The target was a DUF2148 domain-containing protein from Bacteroidota.

Target sequence: MIQNETSLRHNALLEAGRRMLTAARTAPKGKGKDNLILLLVDGPELATLADYMDASVERHGRKFFHRDALNIRQAEAVVIMGTSLSNMGLNCGYCGFPTCEAKDKAGELPCAFPLNDLGIALGSACATAADLRVDTRVMFSAGTAAMELGWLGAECRAAYAIPLSATGKNPFFDRVSTRPQ

Starting minibinder: GRSRIQRRLDFLEYDLFDSGDPRFLEFAPYLFRRLQQLLRQAEERGDERAARQARRLMRRLYEAAKRNGIDIV

A model of the two together, with the target as the first chain:
């Protein structure tokens, strides 16, 4: 059997995405509490995500969503990682309250520790992609859009997306050029 | 004051009905599910104002989708 790399590429990037999900799931977490919500997305849902990002450009503070939507349309697959922000019970003070009890009395304010855990998981997943020579870019924009579309469920309060590509040039860090494109 | 759930519902209401952008209705199946999620969260917390808002928006979205031939169920 003789197979062209281009015909194998999609499945190879899905496999890379699955390995990234494993790396995120096994990343260190405070108190061993796993608040991560992990998705791998390909196919028509990527167009839906990019279209939603474009529709939200005029909504307050979102002009960069169009640039990022172009990257989502170029991606073979997208890893999406989110978290709840519920109290971890550590009394660490990172949120600015002296105790978790004090924070709970003030309302449903975000706990800092799940965001820290999400950051470690993002780094672990991106390191895995780099070991596989897969091009990536961490995006707040696409993560927010996926969350607003309800893809990560009711408990998700913060999310990022990581588009995947393995073409001849990394498409996610295009620069302004004085040459025609 | 307005709860966190109510503020999220306000953003959805704006996008769907006040923005003037017809593309938001194309996401109706996803946004209807999001409204269901927010309704469940409001009910779990006893946030009756948010729950009533979510139900009202779900009815409104269902009817708008139906008028435009969009299947959200």
């Amino acid at each position: 059997m003789i197979q062209n790399e281009t015909s194998l590429r999609h499945n190879a990037l899905l496999e890379a995405g699955r390995r990234m999900l494993t790396a995120a799931r096994t990343a260190p977490k405070g108190k061993g509490k796993d608040n991560l919500i992990l998705l791998l997305v390909d196919g028509p849902e990527l167009a839906t995500l990019a279209d939603y990002m474009d529709a939200s450009v005029e909504r307050h503070g979102r002009k960069f969503f169009h640039r990022d939507a172009l990257n989502i349309r170029q991606a073979e697959a997208v890893v999406i990682m989110g978290t709840s922000l519920s109290n971890m019970g550590l009394n660490c003070g990172y949120c600015g309250f002296p105790t978790c009890e004090a924070k709970d009395k003030a309302g449903e304010l975000p706990c800092a520790f799940p965001l820290n855990d999400l950051g470690i998981a993002l780094g672990s997943a991106c390191a895995t992609a780099a070991d596989l020579r897969v091009d990536t870019r961490v995006m707040f924009s696409a993560g927010t859009a996926a969350m607003e579309l309800g893809w990560l469920g009711a408990e998700c309060r913060a999310a990022y997306a990581i588009p995947l590509s393995a073409t001849g040039k990394n498409p996610f860090f295009d620069r302004v050029s004085t040459r025609p494109q | 004051g307005r709860s966190r759930i109510q503020r999220r519902l306000d953003f959805l209401e704006y996008d769907l009905f006040d923005s003037g952008d017809p593309r938001f209705l194309e996401f109706a199946p996803y946004l209807f599910r999001r409204l269901q999620q927010l309704l469940r969260q409001a009910e779990e917390r006893g946030d009756e104002r948010a729950a009533r808002q979510a139900r009202r928006l779900m009815r409104r979205l269902y009817e708008a989708a139906k008028r435009n031939g969009i299947d959200i169920v």

Every structure and every effect on binding described here was computed, not measured in an experiment.

## Round 1

We began with F24Y, in the binder's second helix, where Phe24 rested against the target's Tyr52 and Ala55. In the presence of F24Y, predicted binding was diminished. Tyr24 held no steady contact, although the binder's Phe11 and Leu16 gained some. Perhaps the added hydroxyl fitted poorly in this setting. The starting design remained our baseline, the best design so far.

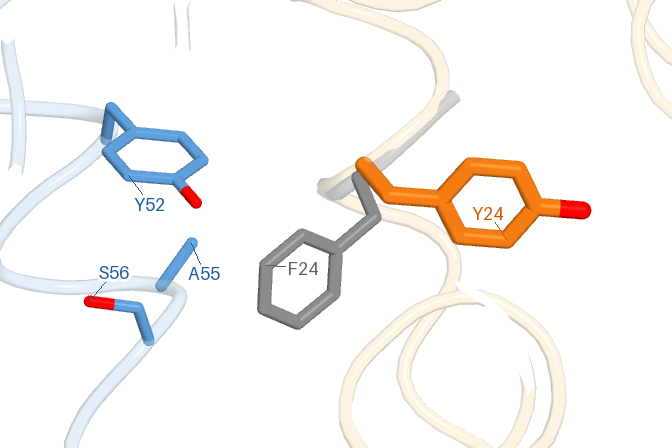
F24Y, with the old side chain in gray, the new one in orange, and target residues Tyr52, Ala55 and Ser56 in blue. Each close-up shows one of several predicted models, with close polar atoms joined by dashes; the description keeps to bonds found in a majority of the models.

## Round 2

Next came D15W, R23W and Q37F. In the binder's first helix, Asp15 formed a salt bridge with target Arg59. In the second, Arg23 touched target Ala55, and Gln37 hydrogen-bonded to the backbone of target Gly150. When these were introduced, the modelled complex was far weaker. No reliable binding arrangement emerged, so we could only suspect that swapping polar side chains for bulky rings spoiled the fit.

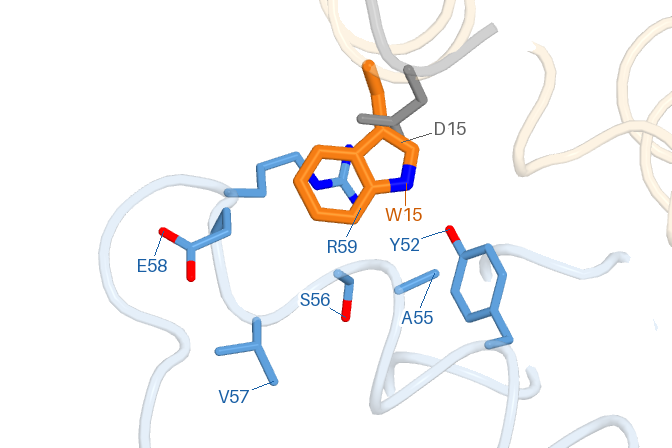
D15W, with the variant laid onto the earlier pose, near target Tyr52, Ala55 and Arg59.

## Round 3

L31M and Q37Y both fell in the second helix, where Leu31 lay against target Leu149 and Gln37 met target Gly150, Gly153 and Ala154. Predicted binding by this variant trailed the baseline by a wide margin. The binder could not be placed with confidence. A ring at position 37 was again a suspect, but had not been tested alone.

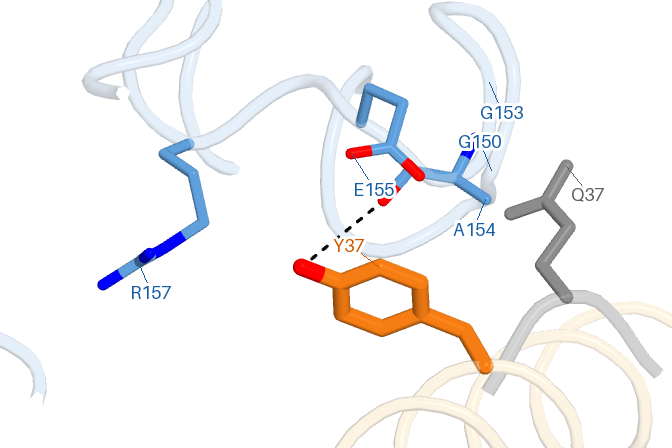
Q37Y beside target Gly150, Gly153 and Ala154.

## Round 4

Here F24Y was paired with R34N. The binder's Phe24 touched target Tyr52 and Ala55, while its Arg34 leaned on target Gly150. There was reason to expect stronger binding from the pair, and it became the baseline.

Asn34 hydrogen-bonded to the backbone of target Glu148 and nestled against Leu149 and Gly150. The binder's Tyr24 again lacked a steady partner, and Asp15 lost its salt bridge. Since F24Y alone had hurt, R34N probably supplied the gain, its short amide suiting a close approach to the target's backbone.

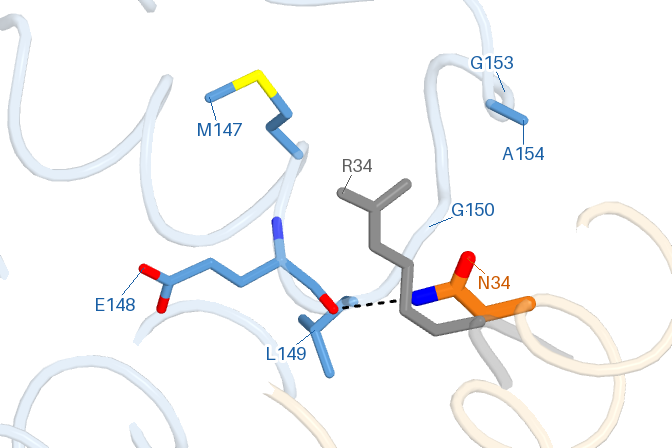
R34N with target Glu148, Leu149 and Gly150.

## Round 5

R4Y changed the first helix. Arg4 formed salt bridges with target Glu108 and Glu155 and bonded to the Ala154 backbone, while lying against Arg157. The likely effect was stronger predicted binding, and R4Y was carried forward.

Tyr4 kept a backbone hydrogen bond to target Glu108, bonded to the Cys156 backbone, and rested on Arg157. A neutral ring plausibly made a better neighbour for that arginine than another positive charge, even at the cost of the salt bridges.

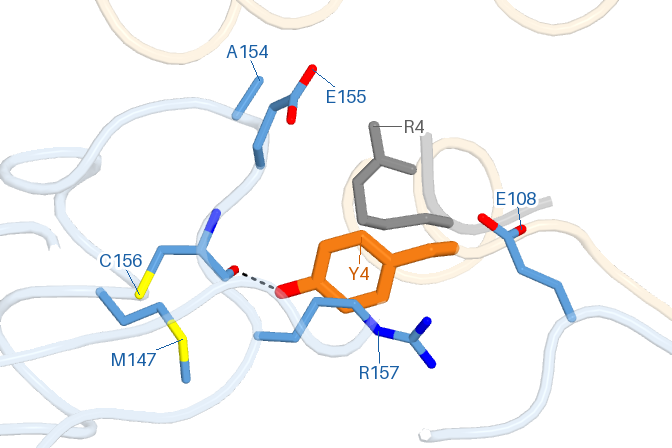
R4Y among target Glu108, Cys156 and Arg157.

## Round 6

Y4K, R8L and L38A arrived together. The binder's Tyr4 lay on target Arg157, and its Leu38 on target Ala154. Its Arg8 hydrogen-bonded to the target backbone at Met147, Gly153, Ala154 and Cys156. With these substitutions present, computed binding was greatly diminished, and no dependable pose was found. Leucine's side chain offered no hydrogen bonds, lysine restored a positive charge, and alanine covered less surface. Any of these might have mattered.

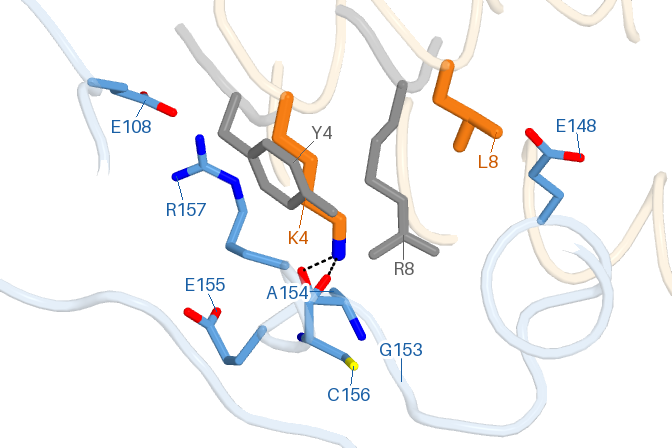
Y4K and R8L near target Glu108, Ala154, Cys156 and Arg157.

## Round 7

F11L replaced a first-helix ring that sat against target His60 and Glu148. Once it was introduced, the predicted complex was much weaker. Leu11 touched target Arg59 and Glu148, and the binder's Asp15 and Tyr24 gained contacts, but its Arg8 lost the bonds to target Gly153 and Cys156. In this baseline, the smaller side chain may have shifted the helix and loosened Arg8.

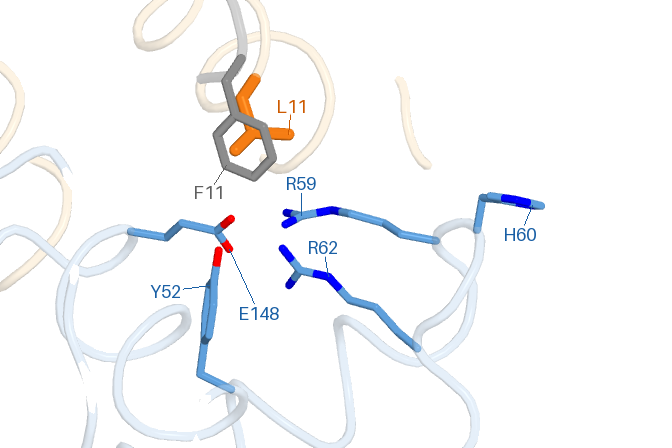
F11L with target Arg59, His60 and Glu148.

## Round 8

Then came S3T, F27A and N34H. Ser3, in a binder loop, grazed target Glu108. In the second helix, Phe27 sat among target Thr48, Asp51, Tyr52 and Leu149, and Asn34 bonded to the backbone of target Glu148. Binding by this variant was predicted to fall far behind the baseline. There was no trustworthy structure to inspect. Removing the broadly packed Phe27 ring was a plausible cause, though an unproven one.

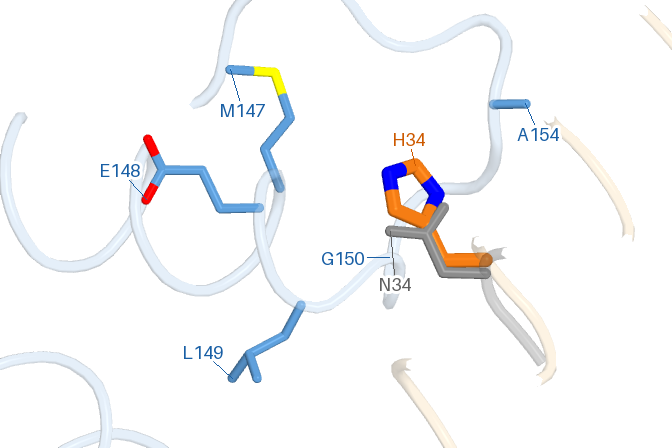
N34H beside target Glu148, Leu149 and Gly150.

## Round 9

D15F and S19D altered the binder's first helix and the following loop. Asp15 touched target His60 and made a backbone hydrogen bond to it, and Ser19 touched target Arg59. There was reason to expect much weaker binding.

Phe15 reached target Arg59, Arg62 and Glu148, while Asp19 found no lasting partner. The binder's Arg8 lost its bond to target Gly153 and its packing against Ala154, suggesting that the new contacts came at a price further along the helix.

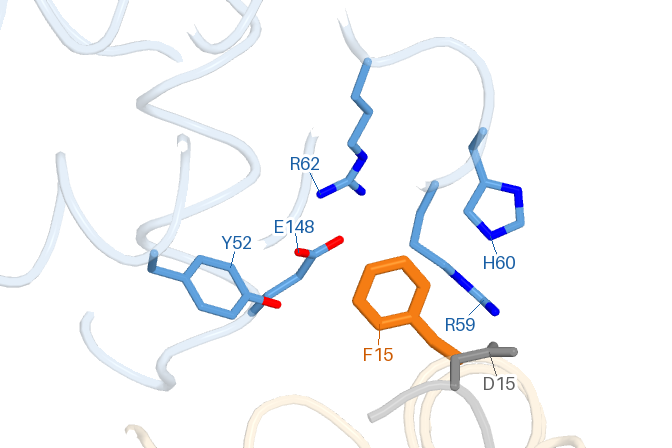
D15F near target Arg59, His60, Arg62 and Glu148.

## Round 10

This round combined F11M, R23E and F27Y. On the target, His60 and Glu148 met the binder's Phe11, Ala55 met its Arg23, and the patch around Tyr52 and Leu149 held its Phe27. The likely effect was a large drop in predicted binding. The position of the binder was too uncertain for contacts to tell us which substitution was responsible.

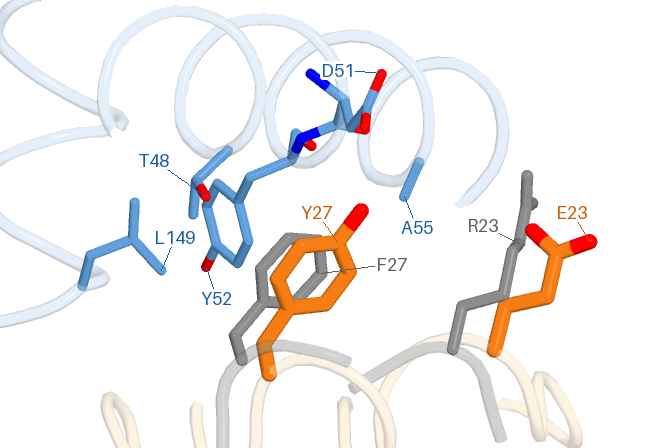
F27Y and R23E with target Thr48, Asp51, Tyr52, Ala55 and Leu149.

## Round 11

D15N exchanged an acid for an amide where the binder's Asp15 met target His60. In its presence, modelled binding was sharply diminished. Asn15 made its backbone hydrogen bond to target Arg59 instead, and the binder's Arg8 lost its bonds to target Gly153 and Ala154. As with F11L, a small change seemed to disturb how this particular baseline seated its first helix.

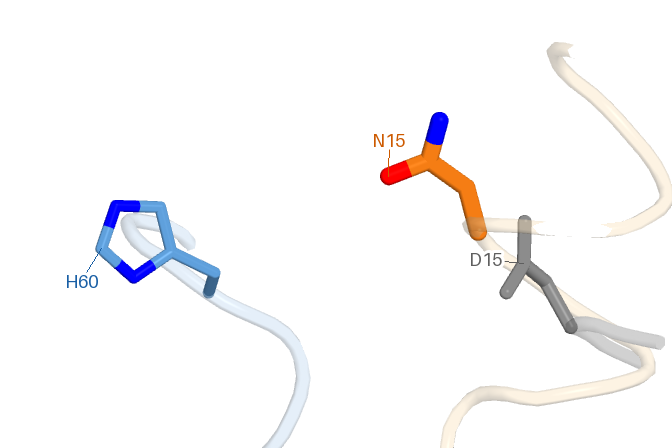
D15N next to target His60.

## Round 12

P22R, Q41A and E63R followed. The binder's Pro22, in the second helix, and Glu63, in the third, had no regular contact with the target. Its Gln41 lay against target Ala154 and Glu155 and hydrogen-bonded to the latter. When these were introduced, the predicted complex was tighter, and all three joined the baseline.

Neither new arginine engaged the target, and Ala41 only brushed its neighbours there, so the contacts did not explain the gain.

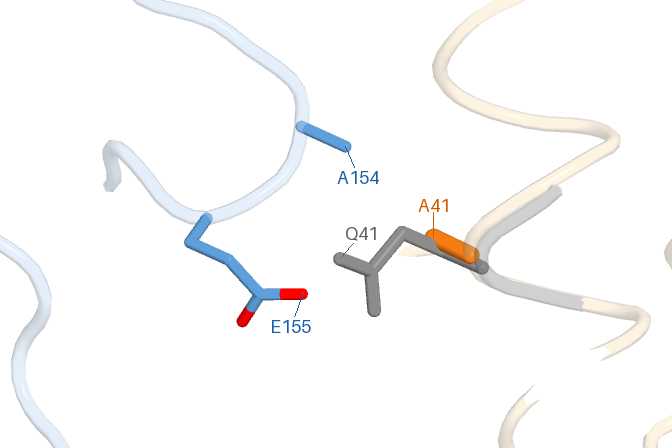
Q41A beside target Ala154 and Glu155.

## Round 13

Now F11L, L12I, D15N and E26K were made together. The binder's Phe11 touched target His60 and Glu148, its Leu12 skimmed Glu148, and its Asp15 met His60. Its Glu26, in the second helix, had no steady partner. Predicted binding by this variant surpassed the baseline, which it replaced.

Lys26 formed a salt bridge with target Asp51, and Leu11 lay against target Arg59 and Glu148. Ile12 and Asn15 made little or no contact. The binder's Tyr24 settled onto target Tyr52 and Ala55, bonding to the Ala55 backbone. F11L and D15N had each been very costly alone on an earlier baseline, so context evidently mattered. The new salt bridge may have helped, but no variant isolated it.

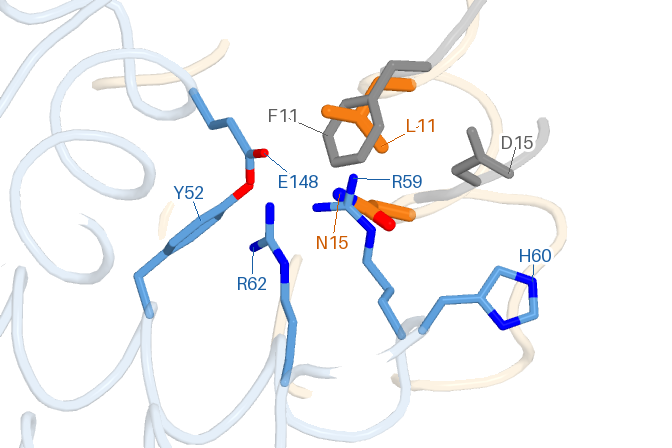
F11L and D15N with target Tyr52, Arg59, His60 and Glu148.

## Round 14

The next set was R8E, N15I and Q37Y. The binder's Arg8 bonded to the target backbone at Met147, Ala154 and Cys156, as its Gln37 did at Gly150. Asn15 lightly touched target Tyr52 and Arg59. There was reason to expect far weaker binding.

Ile15 packed against target Tyr52, but Glu8 and Tyr37 made only glancing contacts. Losing the backbone bonds was the likeliest explanation, since a negatively charged glutamate could not replace arginine as a donor to carbonyl oxygens.

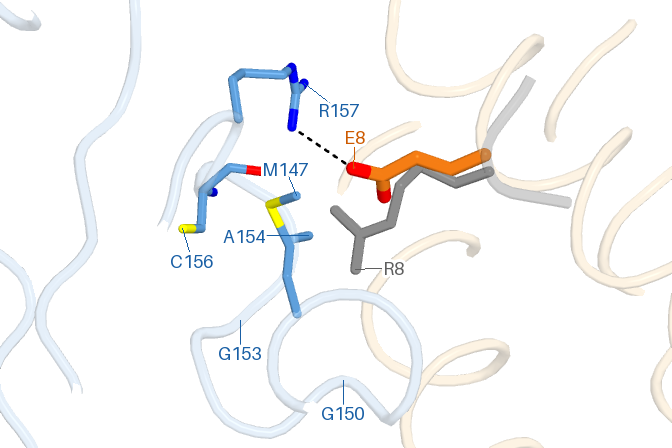
R8E among target Met147, Ala154 and Cys156.

## Round 15

L11Q, Y24S, Q37D and R45E spanned the interface. Leu11 touched target Arg59 and Glu148, Tyr24 covered target Tyr52 and Ala55, and Gln37 bonded to target Gly150. Arg45, in the binder's second helix, paired with target Glu155. The expected effect was much weaker binding.

Gln11 gained a hydrogen bond to target Glu148, but Ser24 and Asp37 hardly reached the target, and Glu45 sat near target Glu108. Lost packing and charge repulsion could both have contributed.

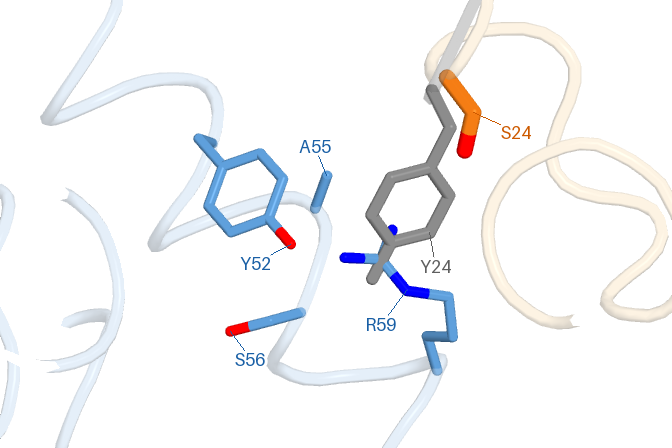
Y24S near target Tyr52, Ala55 and Arg59.

## Round 16

R7N, Y24M and Q37L came next. Arg7, in the binder's first helix, sat near the similarly charged target Arg157. Its Tyr24 and Gln37 bonded to the backbones of target Ala55 and Gly150, respectively. With these substitutions, predicted binding was greatly diminished.

Asn7 had no stable contact, Met24 still lay on target Tyr52 and Ala55, and Leu37 only skimmed the target. The missing hydrogen bonds may have outweighed any relief from repulsion.

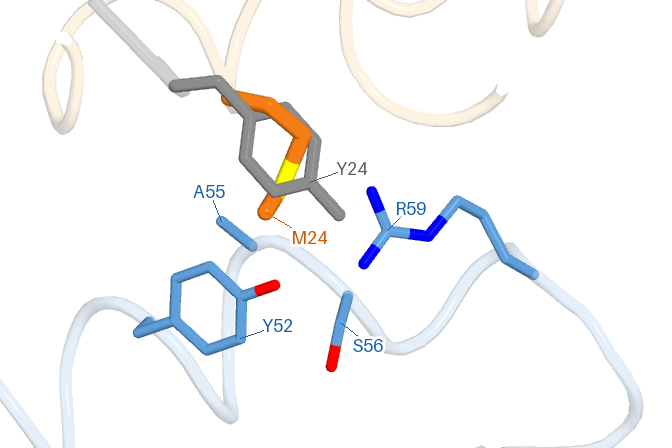
Y24M with target Tyr52, Ala55 and Ser56.

## Round 17

Y4Q, L11V and N34Y changed both contacting helices. Tyr4 engaged target Glu108, Cys156 and Arg157, Leu11 touched target Arg59 and Glu148, and Asn34 bonded to the backbone of target Glu148. When these were introduced, the modelled complex was about as tight as before, and the baseline stayed.

Gln4 kept contact with target Glu108 and Arg157, Val11 made only light contact, and Tyr34 lay along target Glu148, Leu149 and Gly150. Several hydrogen bonds disappeared, including that of the binder's Gln37, so new packing may have compensated.

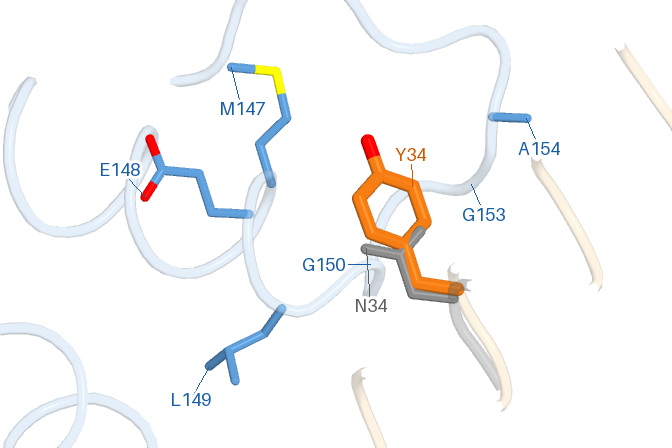
N34Y beside target Glu148, Leu149 and Gly150.

## Round 18

Here the substitutions were R8Y, N15D, F27Y and A41P. The binder's Arg8 bonded to the target backbone, its Phe27 sat by target Tyr52 and Leu149, and its Asn15 and Ala41 made faint contacts. Computed binding by this variant trailed far behind the baseline.

The binder adopted a different pose. Tyr8 and Tyr27 bonded to the backbones of target Gly150 and Leu149, respectively, while Asp15 and Pro41 had no steady partners. Losing Arg8, or straining a helix with proline, might have caused the move.

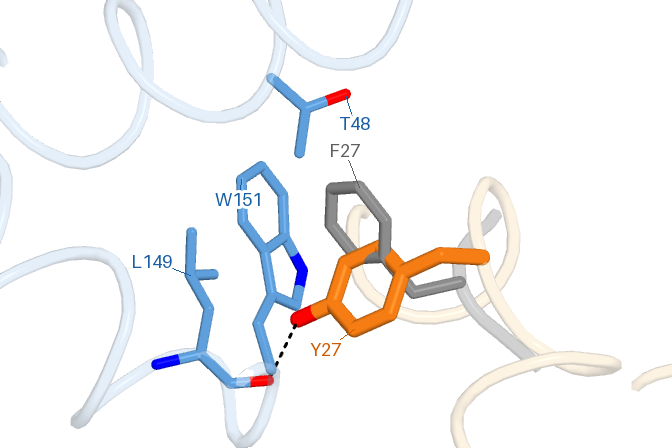
F27Y, with the old binder laid onto the new pose, near target Thr48, Leu149 and Trp151.

## What the predictions favored

The best design came from round 13 and was predicted to bind far better than the start. It carried R4Y, F11L, L12I, D15N, P22R, F24Y, E26K, R34N, Q41A and E63R.

Final sequence: GRSYIQRRLDLIEYNLFDSGDRRYLKFAPYLFRNLQQLLRAAEERGDERAARQARRLMRRLYRAAKRNGIDIV

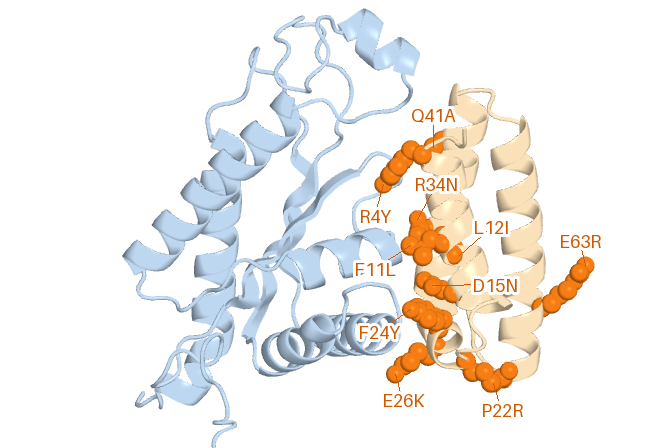
The whole final complex, with the target in pale blue, the binder in pale orange, and side chains that differ from the start as orange spheres.

Along the target's stretch from Met147 to Arg157, the predictions favored side chains that could hydrogen-bond to backbone: the binder's Tyr4, Arg8, Asn34 and Gln37. Every variant that replaced Arg8 or Gln37 fared far worse, though always with other substitutions present. Positions 4 and 34 seemed to prefer neutral residues to arginine, with Gln4 and Tyr34 tolerated in combination. Nearby, the binder's Leu38 covered target Ala154.

Against the target's helix from Glu45 to Ala55, the favored design presented the aromatic rings of Tyr24, Phe27 and Tyr30. Positive charges flanked the interface, with the binder's Lys26 facing target Asp51 and its Arg45 facing target Glu155.

The predictions argued for avoiding a positive charge at binder position 4 and, less directly, small side chains at 24 and 27, an acid at 8 or 45, and proline at 41. Positions 11 and 15 depended on their surroundings: leucine and asparagine were each disfavored alone, yet both belonged to the best predicted design.